User: Which target and starting design are we looking at, and how do they fit together?

Target, a Helicobacter felis transcription elongation factor or one domain of it: MNPNTTQEKIQVLQECAQEITKMRESAQKQVRESQEEANYHKGAMASRYDTFKEEAQYLVAAGEKRVADLTLALNLTQRLCADLQNQPHPQKVALGACVIAQRDDKKLCFFAVPFAAHSHAKIAGQDFVLVNPKAPLYQAFKDLSVGDVAEDDSQRFEDFEILEIF

Starting 69-residue minibinder: SIEDLSDEEIIELFSSALRSINQSLIFEILDTLIKDPKYFPVLRIAYAQWDRYFGGGDQPAEYAFEAAQ

Predicted structure:
Amino acid sequence: MNPNTTQEKIQVLQECAQEITKMRESAQKQVRESQEEANYHKGAMASRYDTFKEEAQYLVAAGEKRVADLTLALNLTQRLCADLQNQPHPQKVALGACVIAQRDDKKLCFFAVPFAAHSHAKIAGQDFVLVNPKAPLYQAFKDLSVGDVAEDDSQRFEDFEILEIF
Amino acid sequence: SIEDLSDEEIIELFSSALRSINQSLIFEILDTLIKDPKYFPVLRIAYAQWDRYFGGGDQPAEYAFEAAQ
Repeated sequence: MNPNTTQEKIQVLQECAQEITKMRESAQKQVRESQEEANYHKGAMASRYDTFKEEAQYLVAAGEKRVADLTLALNLTQRLCADLQNQPHPQKVALGACVIAQRDDKKLCFFAVPFAAHSHAKIAGQDFVLVNPKAPLYQAFKDLSVGDVAEDDSQRFEDFEILEIF
Repeated sequence: SIEDLSDEEIIELFSSALRSINQSLIFEILDTLIKDPKYFPVLRIAYAQWDRYFGGGDQPAEYAFEAAQ
């Protein structure tokens, strides 16, 4: 395991955190705009404005959930950065692991992260797919070790063998 | 070149790359689409397909929305 590789993983997570922060700022702006629209309709005549007010209030609630979800994602990403600085190298596919797997002539490289703010990133000279725990790709390989072969009900990732975890 | 293809051709190529697990082609298409706001409608479709095959729903409608602005 190359120490520069661990720093590259941390850098990718920090870039994800920066993007999550931007996404949260955008969601917060939309919440303020939706709240202003809901307040505008608060004193309006009921028959004409009921649908607009109800829709604006729905958007406020959805936006507040989005902000909360992004806040959790940010906290988890920052926590993983700290953990990687202090953790031994992962032995199984789990959050913070980079995995290289192969089936015949097909190579599959992924990095398990709390929130995949980007689709991919370059680590150790190779492109890695960023996947969160809900991703079909992650679920096919979760908890496996080097030398294990993925068994996937969808058959999409069937027979990929894990060559490296780092 | 990806830039020479119609929107429909890009979508079909991306879908094929996902089914064949062709990571280099997948990333080439995505990197091309995120650079130019004119691809916003295509990028939204590509991320939806990406989420179905690989991702967990984090690839953002917001990112595609912001790219169009």

Model: All structures and binding effects here are model predictions, not experimental findings. Binder I21 rests against target R156, F157 and F160. In the binder's second helix, Q23 hydrogen-bonds to the target's C109 backbone, while F27 and D31 meet target H120. Its third helix presents W50, Y53 and F54, and the following loop reaches target A116 and N132 through D58.

User: True or false: in round one, binder mutations I21V and D31P are predicted to outperform the start.

Model: False, they would fall far short. The model cannot place this binder reliably. Valine shortens a hydrophobic contact, while proline removes the hydrogen bond to target H120 and may distort helix 2. Either could be responsible.

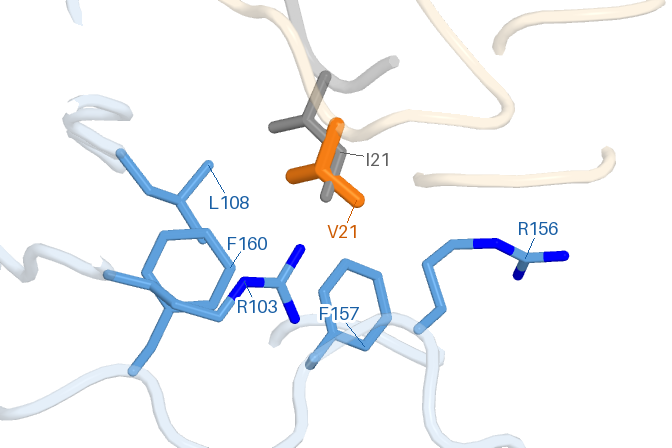
I21V near target L108, F157 and F160, with the old side chain gray, the new one orange and target residues blue. Here and below, any dashes link polar atoms that lie close in one sampled model; only those that persist from model to model count as bonds in the text.

User: Should I expect W50I to leave binding intact, or change it?

Model: Change it, for the worse, by prediction. The helix 3 tryptophan lies against target S119 and V129, whereas isoleucine makes no lasting contact, probably for lack of reach. Binder Q23 also loses touch with target V129.

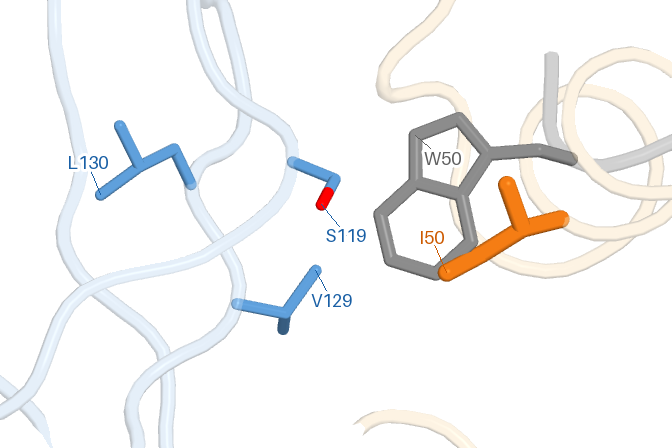
W50I near target S119, V129 and L130.

User: What is the expected outcome of F65Y?

Model: Probably unchanged binding. Neither ring at this loop position engages the target consistently, so the added hydroxyl apparently finds no partner there.

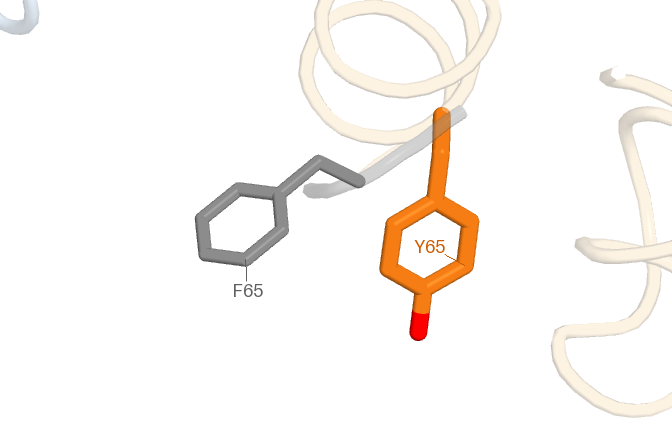
F65Y, with the old binder laid onto the new pose and no target residue close enough to draw.

User: Tag the prediction for F27I: better, worse or tie.

Model: Better, and it becomes the running best. Both side chains reach from helix 2 to target H120, D127 and V129. An aromatic ring seems unnecessary, but the contacts don't explain the gain.

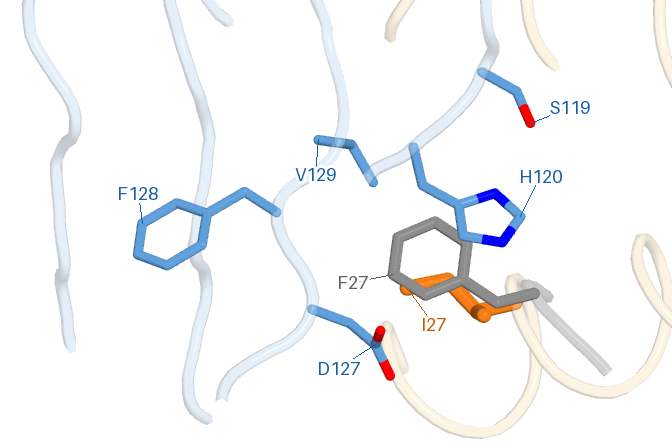
F27I near target H120, D127 and V129.

User: Is predicted binding stronger or weaker with D51E?

Model: Neither; about equal, so it is not kept. Both acids only graze target P136 from helix 3, and the extra length adds no contact.

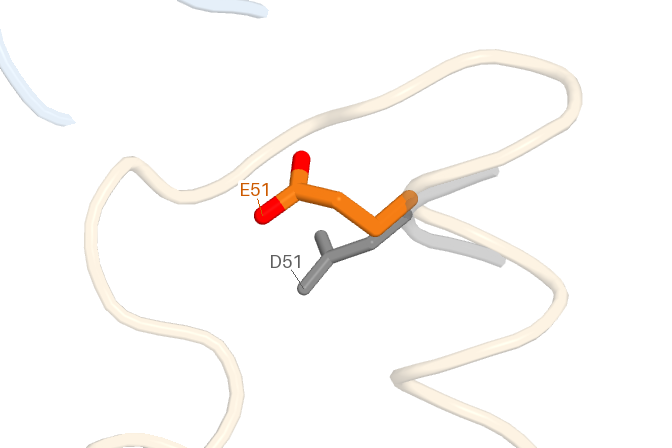
D51E, with no target residue close enough to draw.

User: True or false: Y47P is predicted to beat the running best.

Model: False, it would do far worse. Tyrosine only brushes target S119, yet the proline variant has no dependable placement. Proline lacks a backbone amide hydrogen and probably disrupts helix 3, which carries binder W50, Y53 and F54.

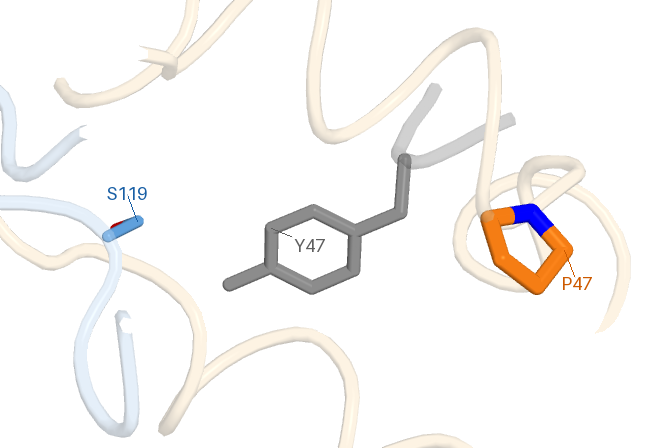
Y47P near target S119, with the variant laid onto the earlier design's pose.

User: Should I expect D51A to change binding?

Model: It should leave it intact, and the running best stands. Alanine also skims target P136, and a new backbone hydrogen bond between binder G55 and target N132 brings no clear benefit. The charge at 51 seems dispensable.

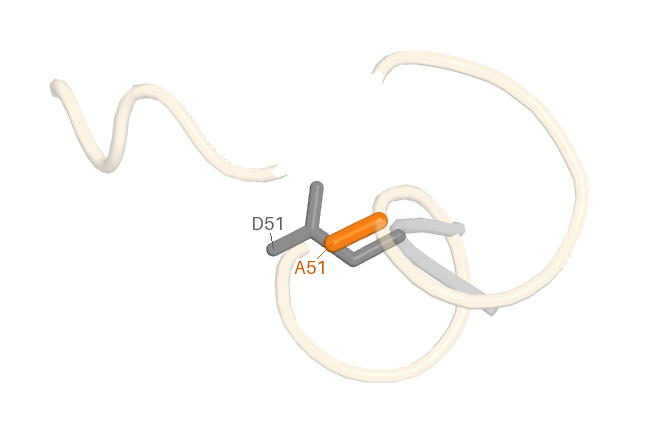
D51A, with no target residue close enough to draw.

User: What is the expected outcome of N22D with Y63R?

Model: Probably improved binding, and both are carried forward. Previously without stable contacts, these loop positions now lightly touch opposite charges: D22 meets target K106, and R63 meets target E19. The backbones of binder R52 and Y53 also gain hydrogen bonds to target R156 and L137, respectively, though binder I27 leaves target V129. Charge matching may help, but neither mutation can be credited alone.

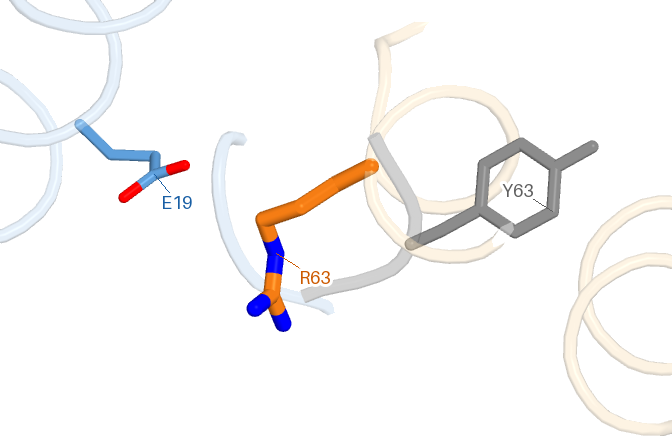
Y63R near target E19.

User: Tag the prediction for I21Y with Y47L: better, worse or tie.

Model: Worse. Tyrosine 21 gains a hydrogen bond to the target's R156 backbone but gives up isoleucine's contact with target F157. Leucine 47 loses the hydrogen bond that Y47 by now makes to target S119. Binder Y53 also parts from target L137 and F157. Either mutation could carry the cost.

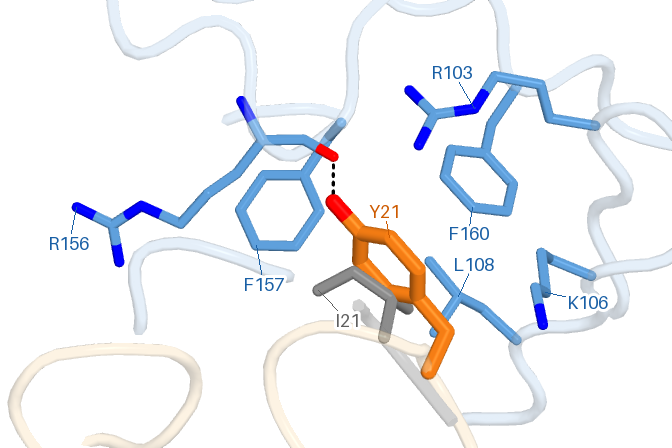
I21Y near target K106, L108, R156, F157 and F160.

User: Is predicted binding stronger or weaker with Q23Y and D58W?

Model: Far weaker, with no trustworthy bound arrangement. In the running best, Q23 hydrogen-bonds to the backbone of target C109 and D127, and D58 to target N132 and the A116 backbone. Bulky rings probably cannot reproduce that polar geometry, though their separate effects are unresolved here.

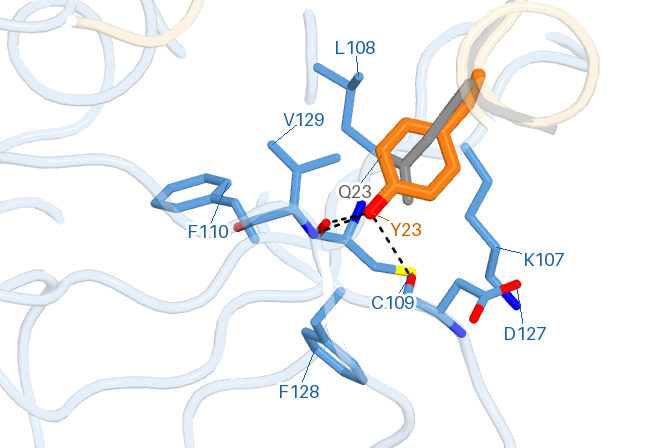
Q23Y near target L108, C109, D127 and V129.

User: True or false: I21E is predicted to outperform the running best.

Model: False, it would underperform badly. Glutamate forms a salt bridge with target R103 but abandons target L108, F157 and F160, and binder Y53 loses target L137 and F157. An ion pair seems a poor substitute for covering this hydrophobic patch.

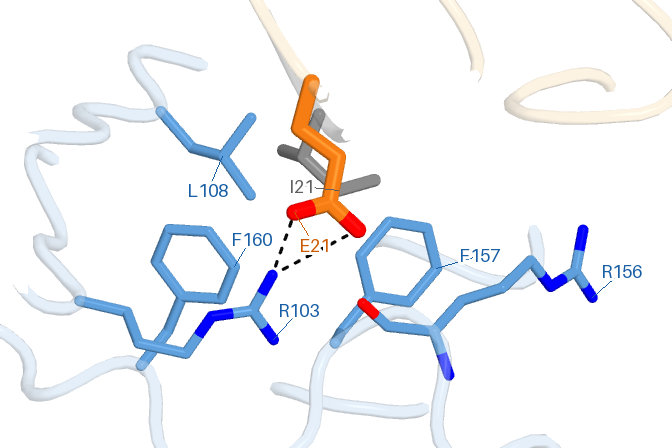
I21E near target R103, L108, F157 and F160.

User: Should I expect I27W to change binding?

Model: It should leave it intact, so I27 stays. Tryptophan keeps target H120 and D127 and adds V129, while binder Q23 and D31 lose hydrogen bonds to target D127 and H120, respectively. The site appears to accept bulk, with gains and losses perhaps cancelling.

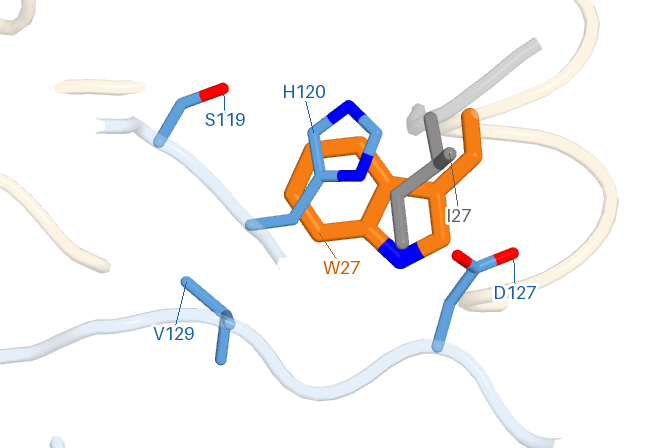
I27W near target H120, D127 and V129.

User: What is the expected outcome of I27S with G56E?

Model: Probably much diminished binding. Serine trades isoleucine's packing against target D127 for a hydrogen bond. Glutamate bonds to target N132, which the loop glycine only grazes, but binder D58 loses target F115 and A116. Reduced hydrophobic cover or a displaced loop could explain the drop.

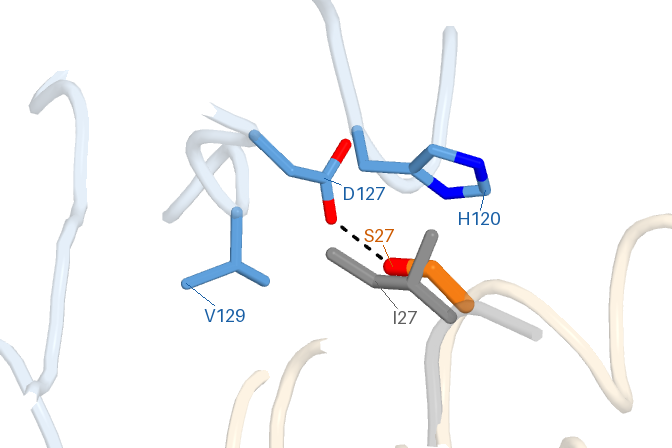
I27S near target H120, D127 and V129.

User: Tag the prediction for G55R: better, worse or tie.

Model: Worse. Glycine, just past helix 3, skims target A135 and P136, while arginine leans on target A116. Binder R52 and Y53 lose their backbone hydrogen bonds to the target, suggesting that glycine helps position the helix end.

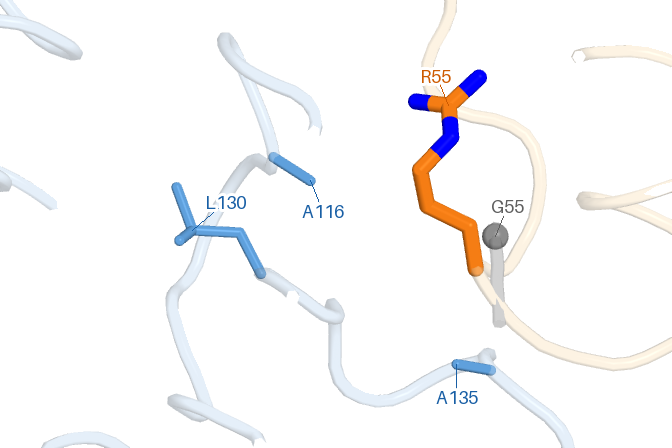
G55R near target A116, L130 and A135.

User: Is predicted binding stronger or weaker with G56S?

Model: Neither; about equal, so glycine stays. Serine turns glancing contacts into a hydrogen bond with target N132 and packing against target K134. A small polar side chain seems tolerated without being rewarded.

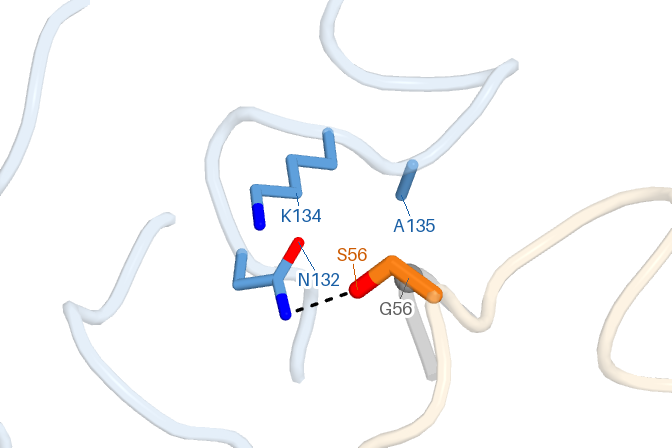
G56S near target N132, K134 and A135.

User: True or false: Q23F is predicted to beat the running best.

Model: False, it would trail by a wide margin. Phenylalanine still touches target L108 and V129 but cannot make glutamine's hydrogen bonds to the target's C109 and D127 backbone. Binder R52 and Y53 lose their backbone bonds too. This strand surface appears to need glutamine's amide, which also fits the earlier Q23Y result.

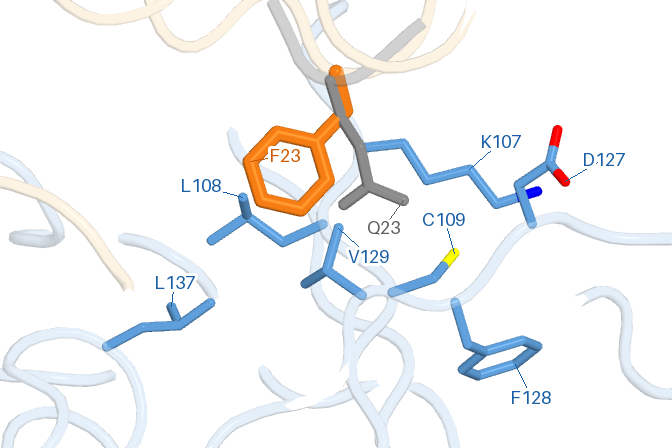
Q23F near target L108, C109, D127 and V129.

User: Should I expect S20E to change binding?

Model: Yes, for the better in the model, making it the running best. This helix 1 position gives up a backbone hydrogen bond to target K106 for light contact with target R103 and K106. Binder P60 also gains contact with target S119. Attraction to those basic residues is a plausible cause, although direct contact is slight.

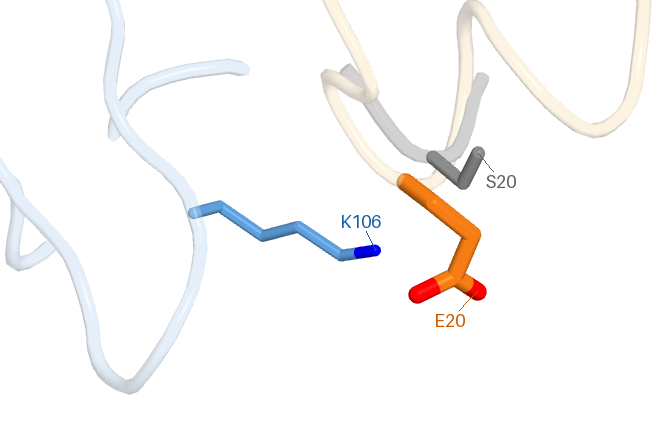
S20E near target K106.

User: What is the expected outcome of E20R with Y53R?

Model: Probably much diminished binding. Arginine 20 restores the backbone bond to target K106 but brings positive charge to a basic patch. Arginine 53 loses tyrosine's packing against target R156 and F157 and the backbone bond to target L137. Both changes look unfavorable, but their shares cannot be separated.

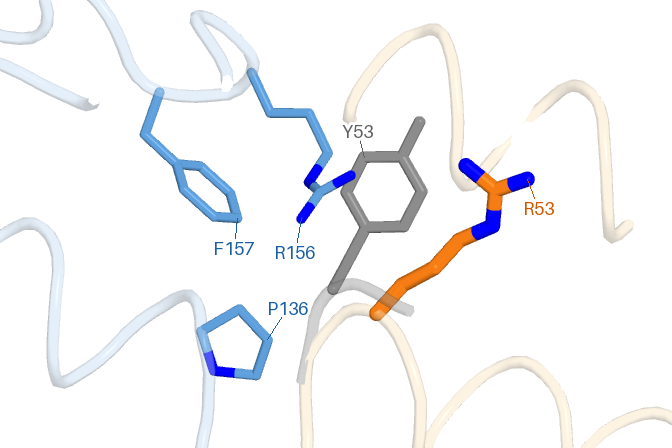
Y53R near target P136, R156 and F157.

User: Which design comes out best overall?

Model: The one carrying S20E, N22D, F27I and Y63R: SIEDLSDEEIIELFSSALREIDQSLIIEILDTLIKDPKYFPVLRIAYAQWDRYFGGGDQPAERAFEAAQ

It is predicted to bind far better than the start, with a confidently modelled interface in which binder D22 forms a salt bridge with target K106.

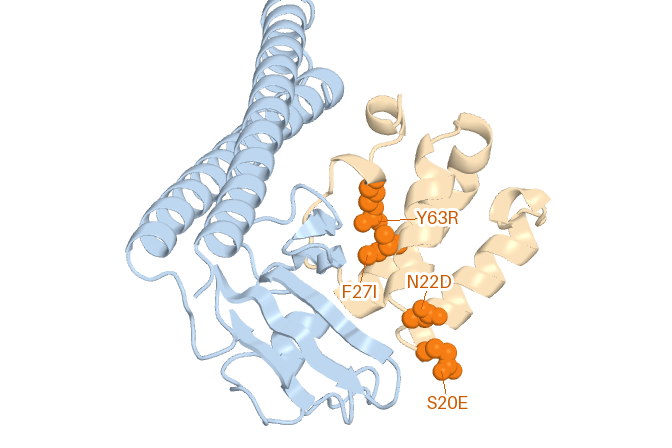
The whole final complex, with the target pale blue, the binder pale orange and side chains that differ from the start as orange spheres.

User: What does this target want from a binder?

Model: The predictions favor isoleucine at binder position 21 against target L108, F157 and F160, glutamine at 23 for the target's strand backbone, and tryptophan at 50 over target S119 and V129. At 27, isoleucine or tryptophan suits target H120 and D127. Binder Y53 and F54 cover target F157, while D31, Y47 and D58 supply hydrogen bonds, though their individual worth is less certain.

Around the edge, the predictions favor an acid at 20 near target R103 and K106, and D22 with R63 as a pair. Positions 51, 56 and 65 tolerate the modest changes tried singly. The models argue against proline within helices, an acid at 21, rings at 23 and arginine in place of G55.